Client: The target is L-ectoine synthase from Sporosarcina pasteurii: MIVRTIDEIIGTENEVESDTWTSRRLLLEKDGMGFSFHETIIYAGTETHIHYQNHLEAVYCVGGDGEIETVSDGKVYPIQDGTMYALDQHDEHYPRGGKTDMRLICTFNPPLVGTETHDENGVYPLLSKQPVGK

The starting minibinder is: DEENKLVEVSATAIDEDGNETPVTVRIKRRLLKRLKAKLRAKGLPNKVYAYPAGNELAFPPAPKDAPPLPGSVLVDLN

Predicted structure:
């Protein structure tokens, strides 16, 4: 039996923050469930570029508003409380927070370890292109 | 909006061989303030490890005993 609260996660190594989102990891690969389980906040008025090439993700919105744009076809899907979306083709996409923070429950198969980067093309893009002068 | 403006902070990139290279990273003022407040509340130095997540950096609060991850960046928030 595993029981965890968000209060236990906040401020720990299982709460990861960026400019546009916060991810709170409730289950990870080491927990042995065969999937990972996360609470993610996409901040209002933000856009994030995401491509999970090695994981399928299913997402359920439990509060707020926003949208998802899929890169392959440019389609935009409005997201609100009660909306589910699944990246069943490893879809490259842009989640966008709307007027309010979009609060999401995310599952990954196979599970995340907790230190995954975006696809390999995203590793150090800001550092290798800007600071090294190349 | 001032809170969404990017600020430059000093950092050290750490490669898979452990070589350190000085770099500059840009983060929103809002994130800088949140990270500093969290570190102050725990009595920790204004230094934090980050790793790439897409076109952004992800900032876990580092436990005192956690080793740096391969490909991580040590960010000085001062």
């Amino acid at each position: 039996m595993i029981v965890r609260t968000i209060d236990e996660i906040i401020g720990t190594e299982n709460e990861v923050e960026s400019d546009t989102w916060t991810s709170r990891r409730l289950l990870l690969e080491k927990d042995g469930m065969g999937f990972s389980f996360h609470e993610t906040i996409i901040y209002a008025g933000t856009e994030t570029h995401i491509h999970y090439q090695n994981h399928l993700e299913a997402v359920y919105c439990v509060g707020g508003d926003g949208e998802i744009e899929t890169v392959s076809d440019g389609k935009v899907y409005p997201i609100q409380d009660g909306t589910m979306y699944a990246l069943d083709q490893h879809d490259e996409h842009y989640p966008r927070g709307g007027k309010t923070d979009m609060r999401l429950i995310c599952t990954f198969n196979p599970p995340l370890v907790g230190t995954e980067t975006h696809d390999e093309n995203g590793v150090y893009p800001l550092l290798s292109k800007q600071p090294v002068g190349k | 909006d001032e809170e969404n403006k990017l600020v430059e902070v000093s950092a050290t990139a750490i490669d898979e061989d452990g070589n350190e290279t000085p770099v500059t990273v840009r983060i929103k003022r809002r994130l800088l303030k949140r990270l500093k407040a969290k570190l102050r509340a725990k009595g920790l130095p204004n230094k934090v490890y980050a790793y790439p997540a897409g076109n952004e950096l992800a900032f876990p609060p580092a436990p005192k005993d956690a080793p740096p991850l391969p490909g991580s960046v040590l960010v000085d928030l001062n």

Consultant: Every structure and binding verdict here is predicted rather than measured.

Client: How does mutating binder Arg40 to Ala, Tyr51 to Trp and Asn55 to Asp rank against the start?

Consultant: About level in predicted binding, so the start remains the incumbent. On strand 3, Trp51 still lies against target Thr115 and Thr117 but loses tyrosine's hydrogen bond to target Gly114. Loop residue Asp55 gains one to target His49, while helix position 40 makes no lasting contact either way. The binder shifts, and gains may offset losses.

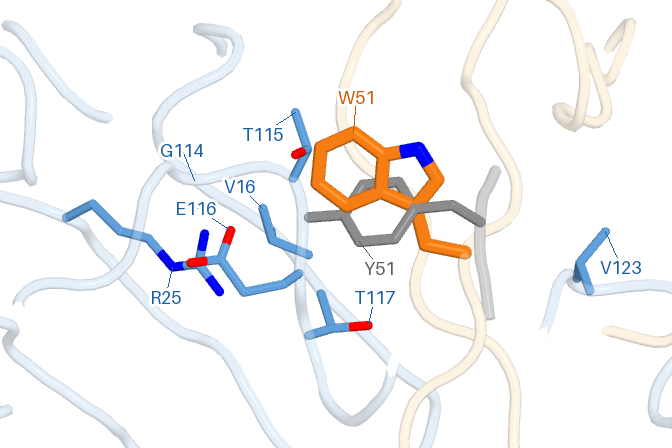
Tyr51 to Trp, with the old side chain gray, the new orange, and target residues including Gly114, Thr115 and Thr117 blue. Each close-up shows one of several predicted models, with close polar atoms joined by dashes; some don't hold up in repeat predictions, and the text doesn't count them.

Client: Pro52 to Leu with Pro61 to Val: tighter, looser or the same?

Consultant: Predicted about the same, so neither is kept. Leu52, on strand 3, gains a backbone hydrogen bond with target Glu116. On strand 4, Val61 only grazes target Gly11 and Thr12, where proline nestles, perhaps cancelling that gain.

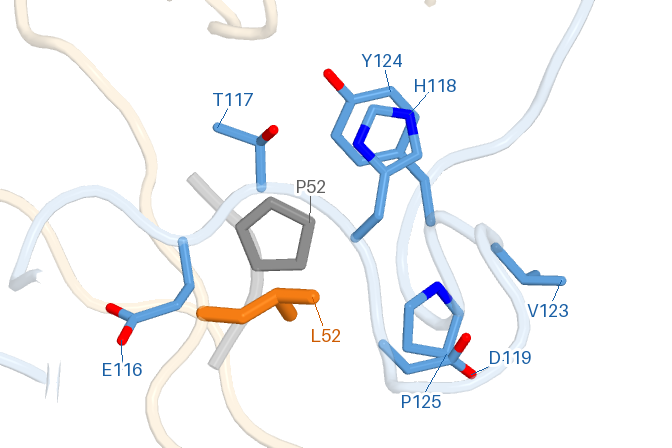
Pro52 to Leu, with target Glu116, Thr117 and Pro125.

Client: Would Tyr51 to Trp with Ser72 to Leu disrupt binding?

Consultant: Yes, severely, in the prediction. No reliable complex emerges. Ser72, on strand 5, hydrogen-bonds through its backbone to target Tyr124, and leucine's bulk might disturb that fit. Trp51's earlier tolerance casts suspicion on Leu72 without isolating it.

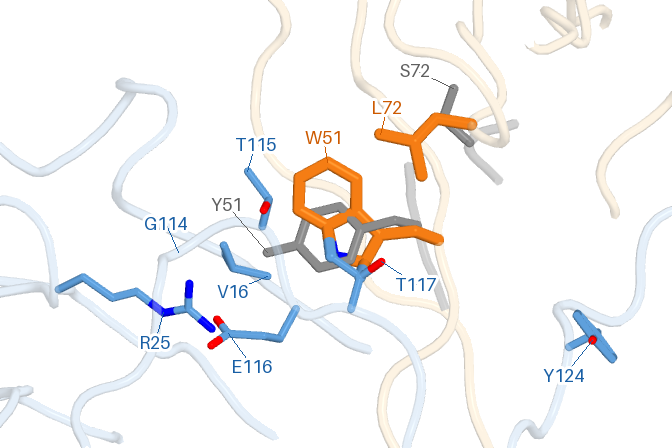
Tyr51 to Trp and Ser72 to Leu, with target Thr115, Thr117 and Tyr124.

Client: Do Pro60 to Thr, Pro67 to Lys and Leu69 to Lys make a stronger or weaker binder?

Consultant: A stronger one, as modelled, and the new incumbent. Thr60 preserves strand 4's contact with target Val16 and adds target Glu13. Loop position 69 trades contact with target Thr115 for a salt bridge to that same glutamate, while position 67 stays unengaged. Charge pairing plausibly helps, though the mutations share the credit.

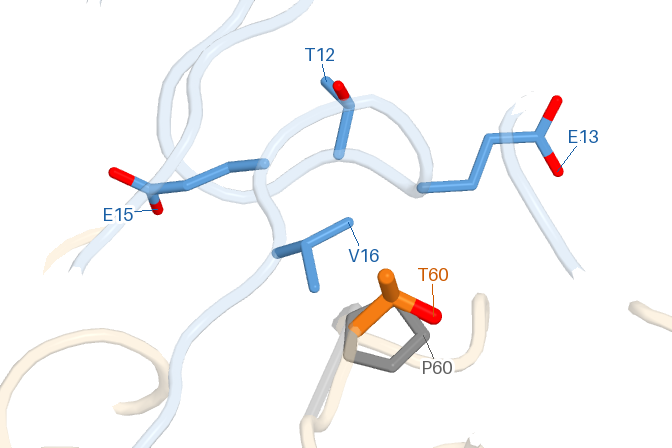
Pro60 to Thr, with target Glu13 and Val16.

Client: Does binding survive Val25 to Gly and Lys42 to Tyr intact?

Consultant: Yes, and it is predicted to improve, so both carry forward. On the helix, Lys42 touches target Ile10 and hydrogen-bonds to target Asp7's backbone. Tyr42 instead covers target Ile10, Gly11 and Glu15, hydrogen-bonding to the last. Its broad ring may outweigh what Gly25, on strand 2, surrenders in contact with target Leu127.

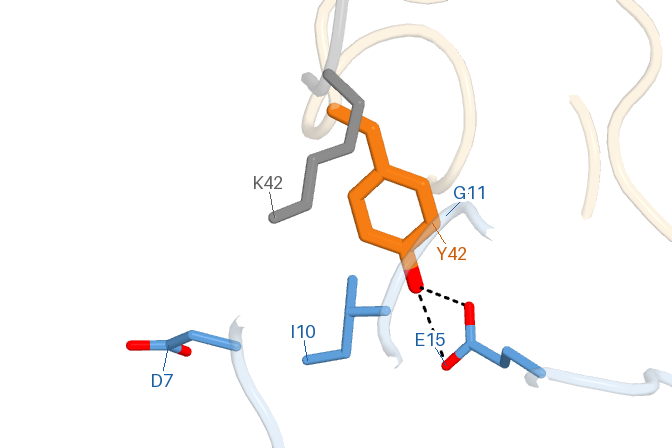
Lys42 to Tyr, with target Asp7, Ile10, Gly11 and Glu15.

Client: Where does Leu35 to Arg with Thr60 to Arg rank?

Consultant: Far below the incumbent in predicted binding. Helix residue Leu35 rests against target Glu17, and Thr60 against target Glu13 and Val16. Arginines may be too large here despite the attractive charges, but there is no dependable complex to check.

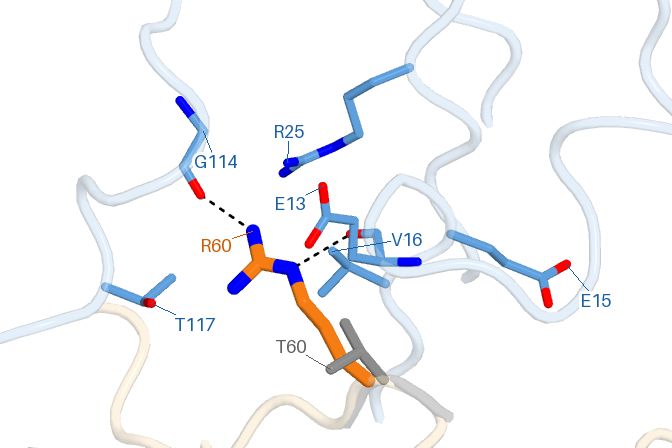
Thr60 to Arg, with target Glu13, Glu15 and Val16.

Client: What is the verdict on Gly25 to Val with Tyr51 to Trp?

Consultant: Tighter, by prediction, and this design becomes the incumbent. Restored Val25 regains hydrophobic contact with target Leu127, and binder Lys69 recovers its salt bridge. Position 51 only skims the target with either ring, so valine is the likelier contributor, though that is unproven.

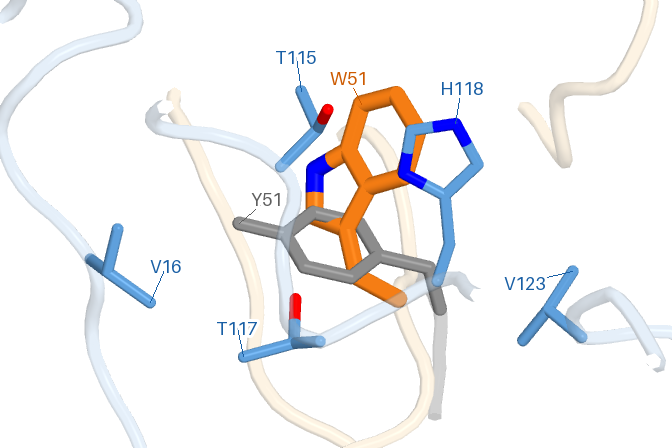
Tyr51 to Trp, with target Val16, Thr117 and Val123.

Client: Would Leu31 to Tyr with Gly71 to Tyr disrupt binding?

Consultant: Yes, predicted binding falls sharply. On the helix, Tyr31 keeps leucine's contacts with target Ser18 and Asp19 and hydrogen-bonds to target Glu17. On strand 5, position 71 goes from brushing target Tyr124 to meeting the target's tail. However, the binder shifts and its Arg34 loses a salt bridge to Glu17, possibly costing more than the rings add.

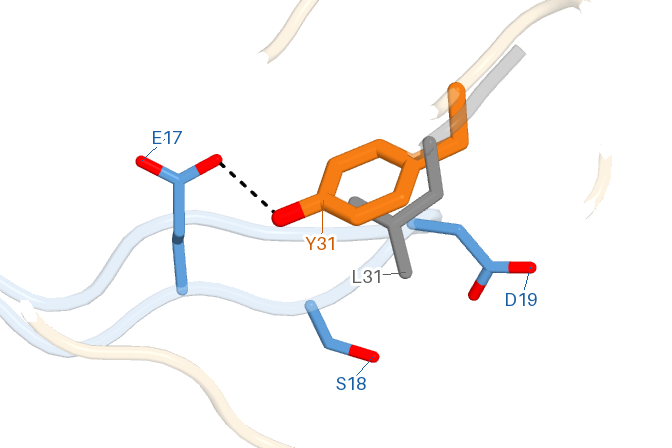
Leu31 to Tyr, with target Glu17, Ser18 and Asp19.

Client: Is a design with Asp15 to Phe, Arg34 to Tyr and Lys38 to Asn stronger or weaker?

Consultant: Much weaker, as computed, with no trustworthy placement. Asp15, on strand 1, has no stable target contact, but helix residues Arg34 and Lys38 both form salt bridges with target Glu17 and contact target Tyr43. Removing both positive charges probably undoes that anchor.

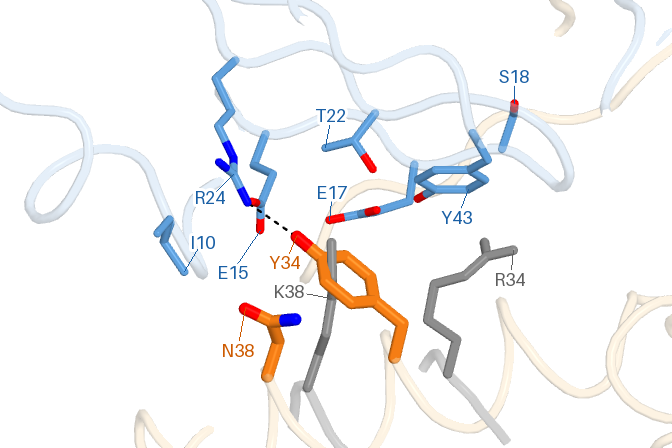
Arg34 to Tyr and Lys38 to Asn, with target Glu17, Thr22 and Tyr43.

Client: Does binding withstand Ile14 to Phe and Arg34 to Leu?

Consultant: No, it is expected to weaken greatly. Leu34 still touches target Tyr43 but cannot reproduce arginine's salt bridge or its hydrogen bonds to the target backbone at Ser18 and Asp19. Position 14, on strand 1, loses only a glancing contact with target Tyr124, so the missing arginine seems the main cause.

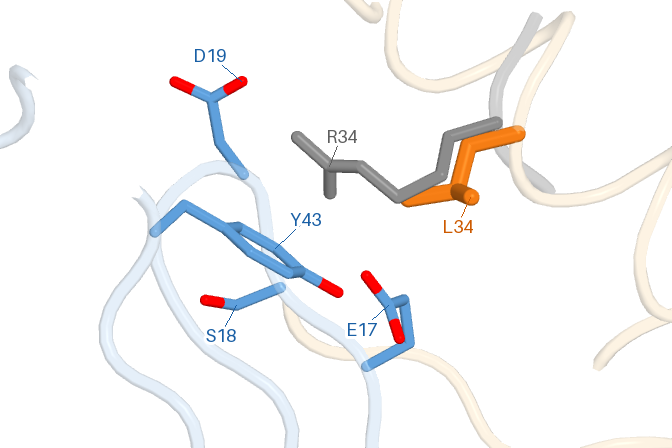
Arg34 to Leu, with target Glu17, Ser18, Asp19 and Tyr43.

Client: How does Ala50 to Val with Pro52 to Leu rank against the incumbent?

Consultant: Far below it, by prediction. On strand 3, Val50 adds just a faint touch on target Val123. Leu52 meets target Gly122 and Val123, abandoning proline's backbone hydrogen bond to target Thr117 and contact with target Leu126. Binder Lys38 also loses contacts, suggesting the disturbance reaches the helix.

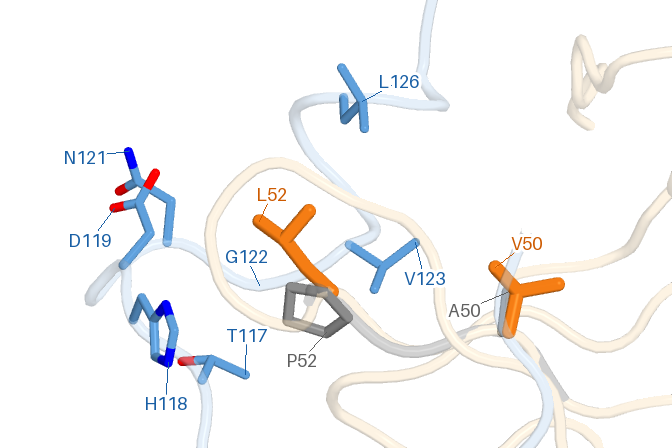
Pro52 to Leu and Ala50 to Val, with target Thr117, Val123 and Leu126.

Client: Tyr42 to Lys with Ser72 to Leu: tighter, looser or unchanged?

Consultant: Much looser, as modelled. Lys42 keeps target Ile10 but loses the ring's hold on target Gly11 and Glu15. Position 72 leaves the edge of target Tyr124 for target Thr115, and the binder moves. Either mutation could be responsible.

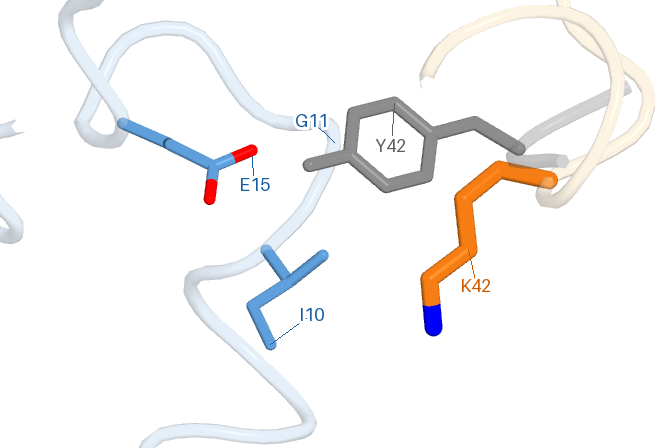
Tyr42 to Lys, with target Ile10, Gly11 and Glu15.

Client: Would Trp51 to Thr with Pro52 to Leu disrupt binding?

Consultant: Yes, a large loss is predicted. Thr51, like tryptophan, hardly reaches the target. Leu52 lies against target His118 and Leu126 but lacks the bond to target Thr117, and binder Leu31, Arg34 and Lys38 each lose a contact. Proline's rigidity may help seat this incumbent, although the starting design tolerates leucine.

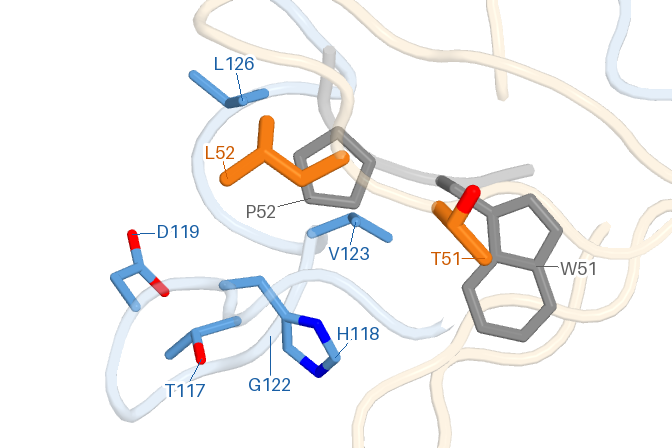
Pro52 to Leu and Trp51 to Thr, with target Thr117, His118 and Leu126.

Client: Does Leu31 to Arg with Phe59 to Leu give a stronger or weaker binder?

Consultant: A far weaker one, by prediction, with no credible bound arrangement. Leu31 sits against target Ser18 and Asp19, while Phe59, on strand 4, pairs backbones with target Glu17. Arginine might crowd the helix face, or losing the ring might unsettle the strand. The contacts cannot decide.

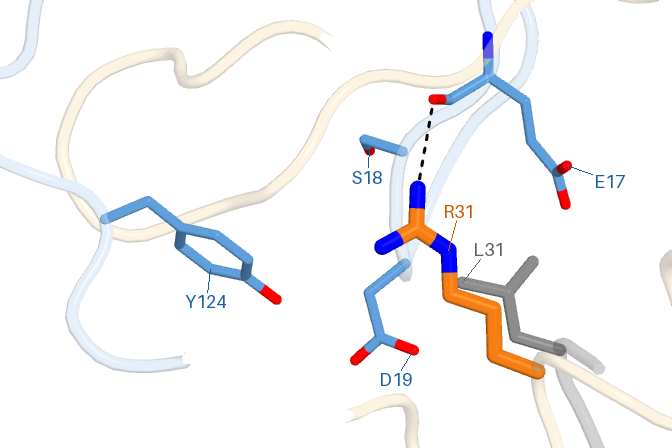
Leu31 to Arg, with target Glu17, Ser18 and Asp19.

Client: Does binding survive Pro52 to Leu and Ala58 to Val intact?

Consultant: No, it weakens in the model. Leu52 exchanges the bond to target Thr117 for a backbone bond with target Pro125. On strand 4, Val58 presses against target Val16, Ser18 and Trp21, which alanine only brushes. The binder shifts and sheds helix contacts, so the added bulk may be displacing it.

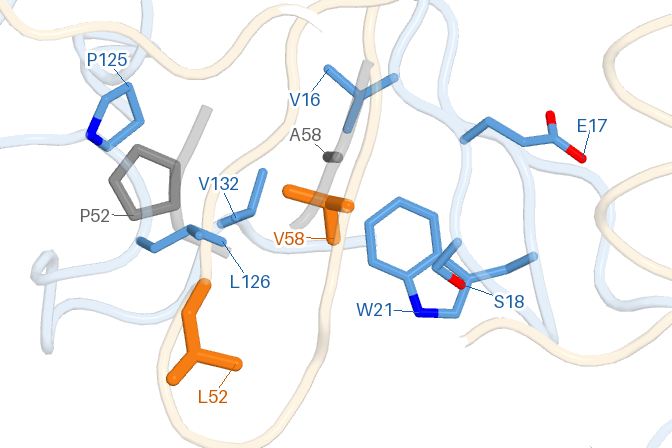
Ala58 to Val and Pro52 to Leu, with target Val16, Trp21 and Pro125.

Client: Where does a design with Trp51 to Val, Pro52 to Leu and Ala58 to Asn rank?

Consultant: Far below the incumbent in computed binding. Val51 meets target Thr115, Leu52 bonds through its backbone to target Glu116 and Tyr124 instead of Thr117, and Asn58 lies against target Val16, Ser18 and Trp21. The binder moves, and its Leu57 and Pro61 lose contacts, though that hardly explains so large a drop.

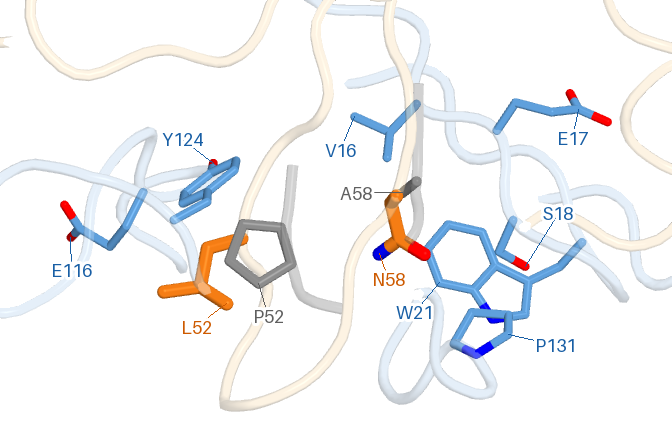
Pro52 to Leu and Ala58 to Asn, with target Trp21, Glu116 and Tyr124.

Client: Which design is best overall?

Consultant: The one carrying Lys42 to Tyr, Tyr51 to Trp, Pro60 to Thr, Pro67 to Lys and Leu69 to Lys, with Val25 restored. Its interface is confidently modelled, and its predicted binding is far better than the start's.

Its sequence is: DEENKLVEVSATAIDEDGNETPVTVRIKRRLLKRLKAKLRAYGLPNKVYAWPAGNELAFTPAPKDAKPKPGSVLVDLN

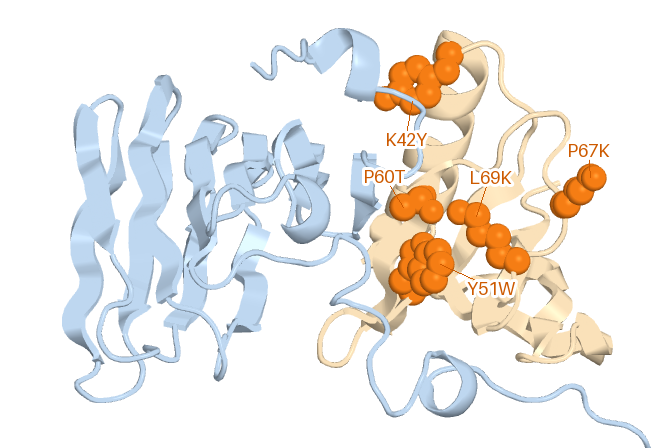
The final complex, with the target pale blue, the binder pale orange and side chains differing from the start as orange spheres.

Client: What does this target want from a binder?

Consultant: The predictions favor positive side chains facing its acidic stretch: binder Arg34 and Lys38 at target Glu17, binder Lys28 and Arg30 at target Asp19, and binder Lys69 at target Glu13. Around these, they favor leucines at binder positions 31 and 35, a hydrogen-bonding ring at 42, a compact threonine at 60, and backbone pairing at 59. Nonpolar binder residues Val25, Pro52, Leu57 and Val73 cover a second patch around target Leu126 and Leu127.

They disfavor designs that remove Arg34's charge, enlarge binder positions 31, 35, 58, 71 or 72, put arginine at 60, or swap Pro52 for leucine in the improved binder. Those mutations all come in combinations, so individual blame is uncertain. Still, new contacts seldom appear to pay when the helix loses part of its hold on target Glu17.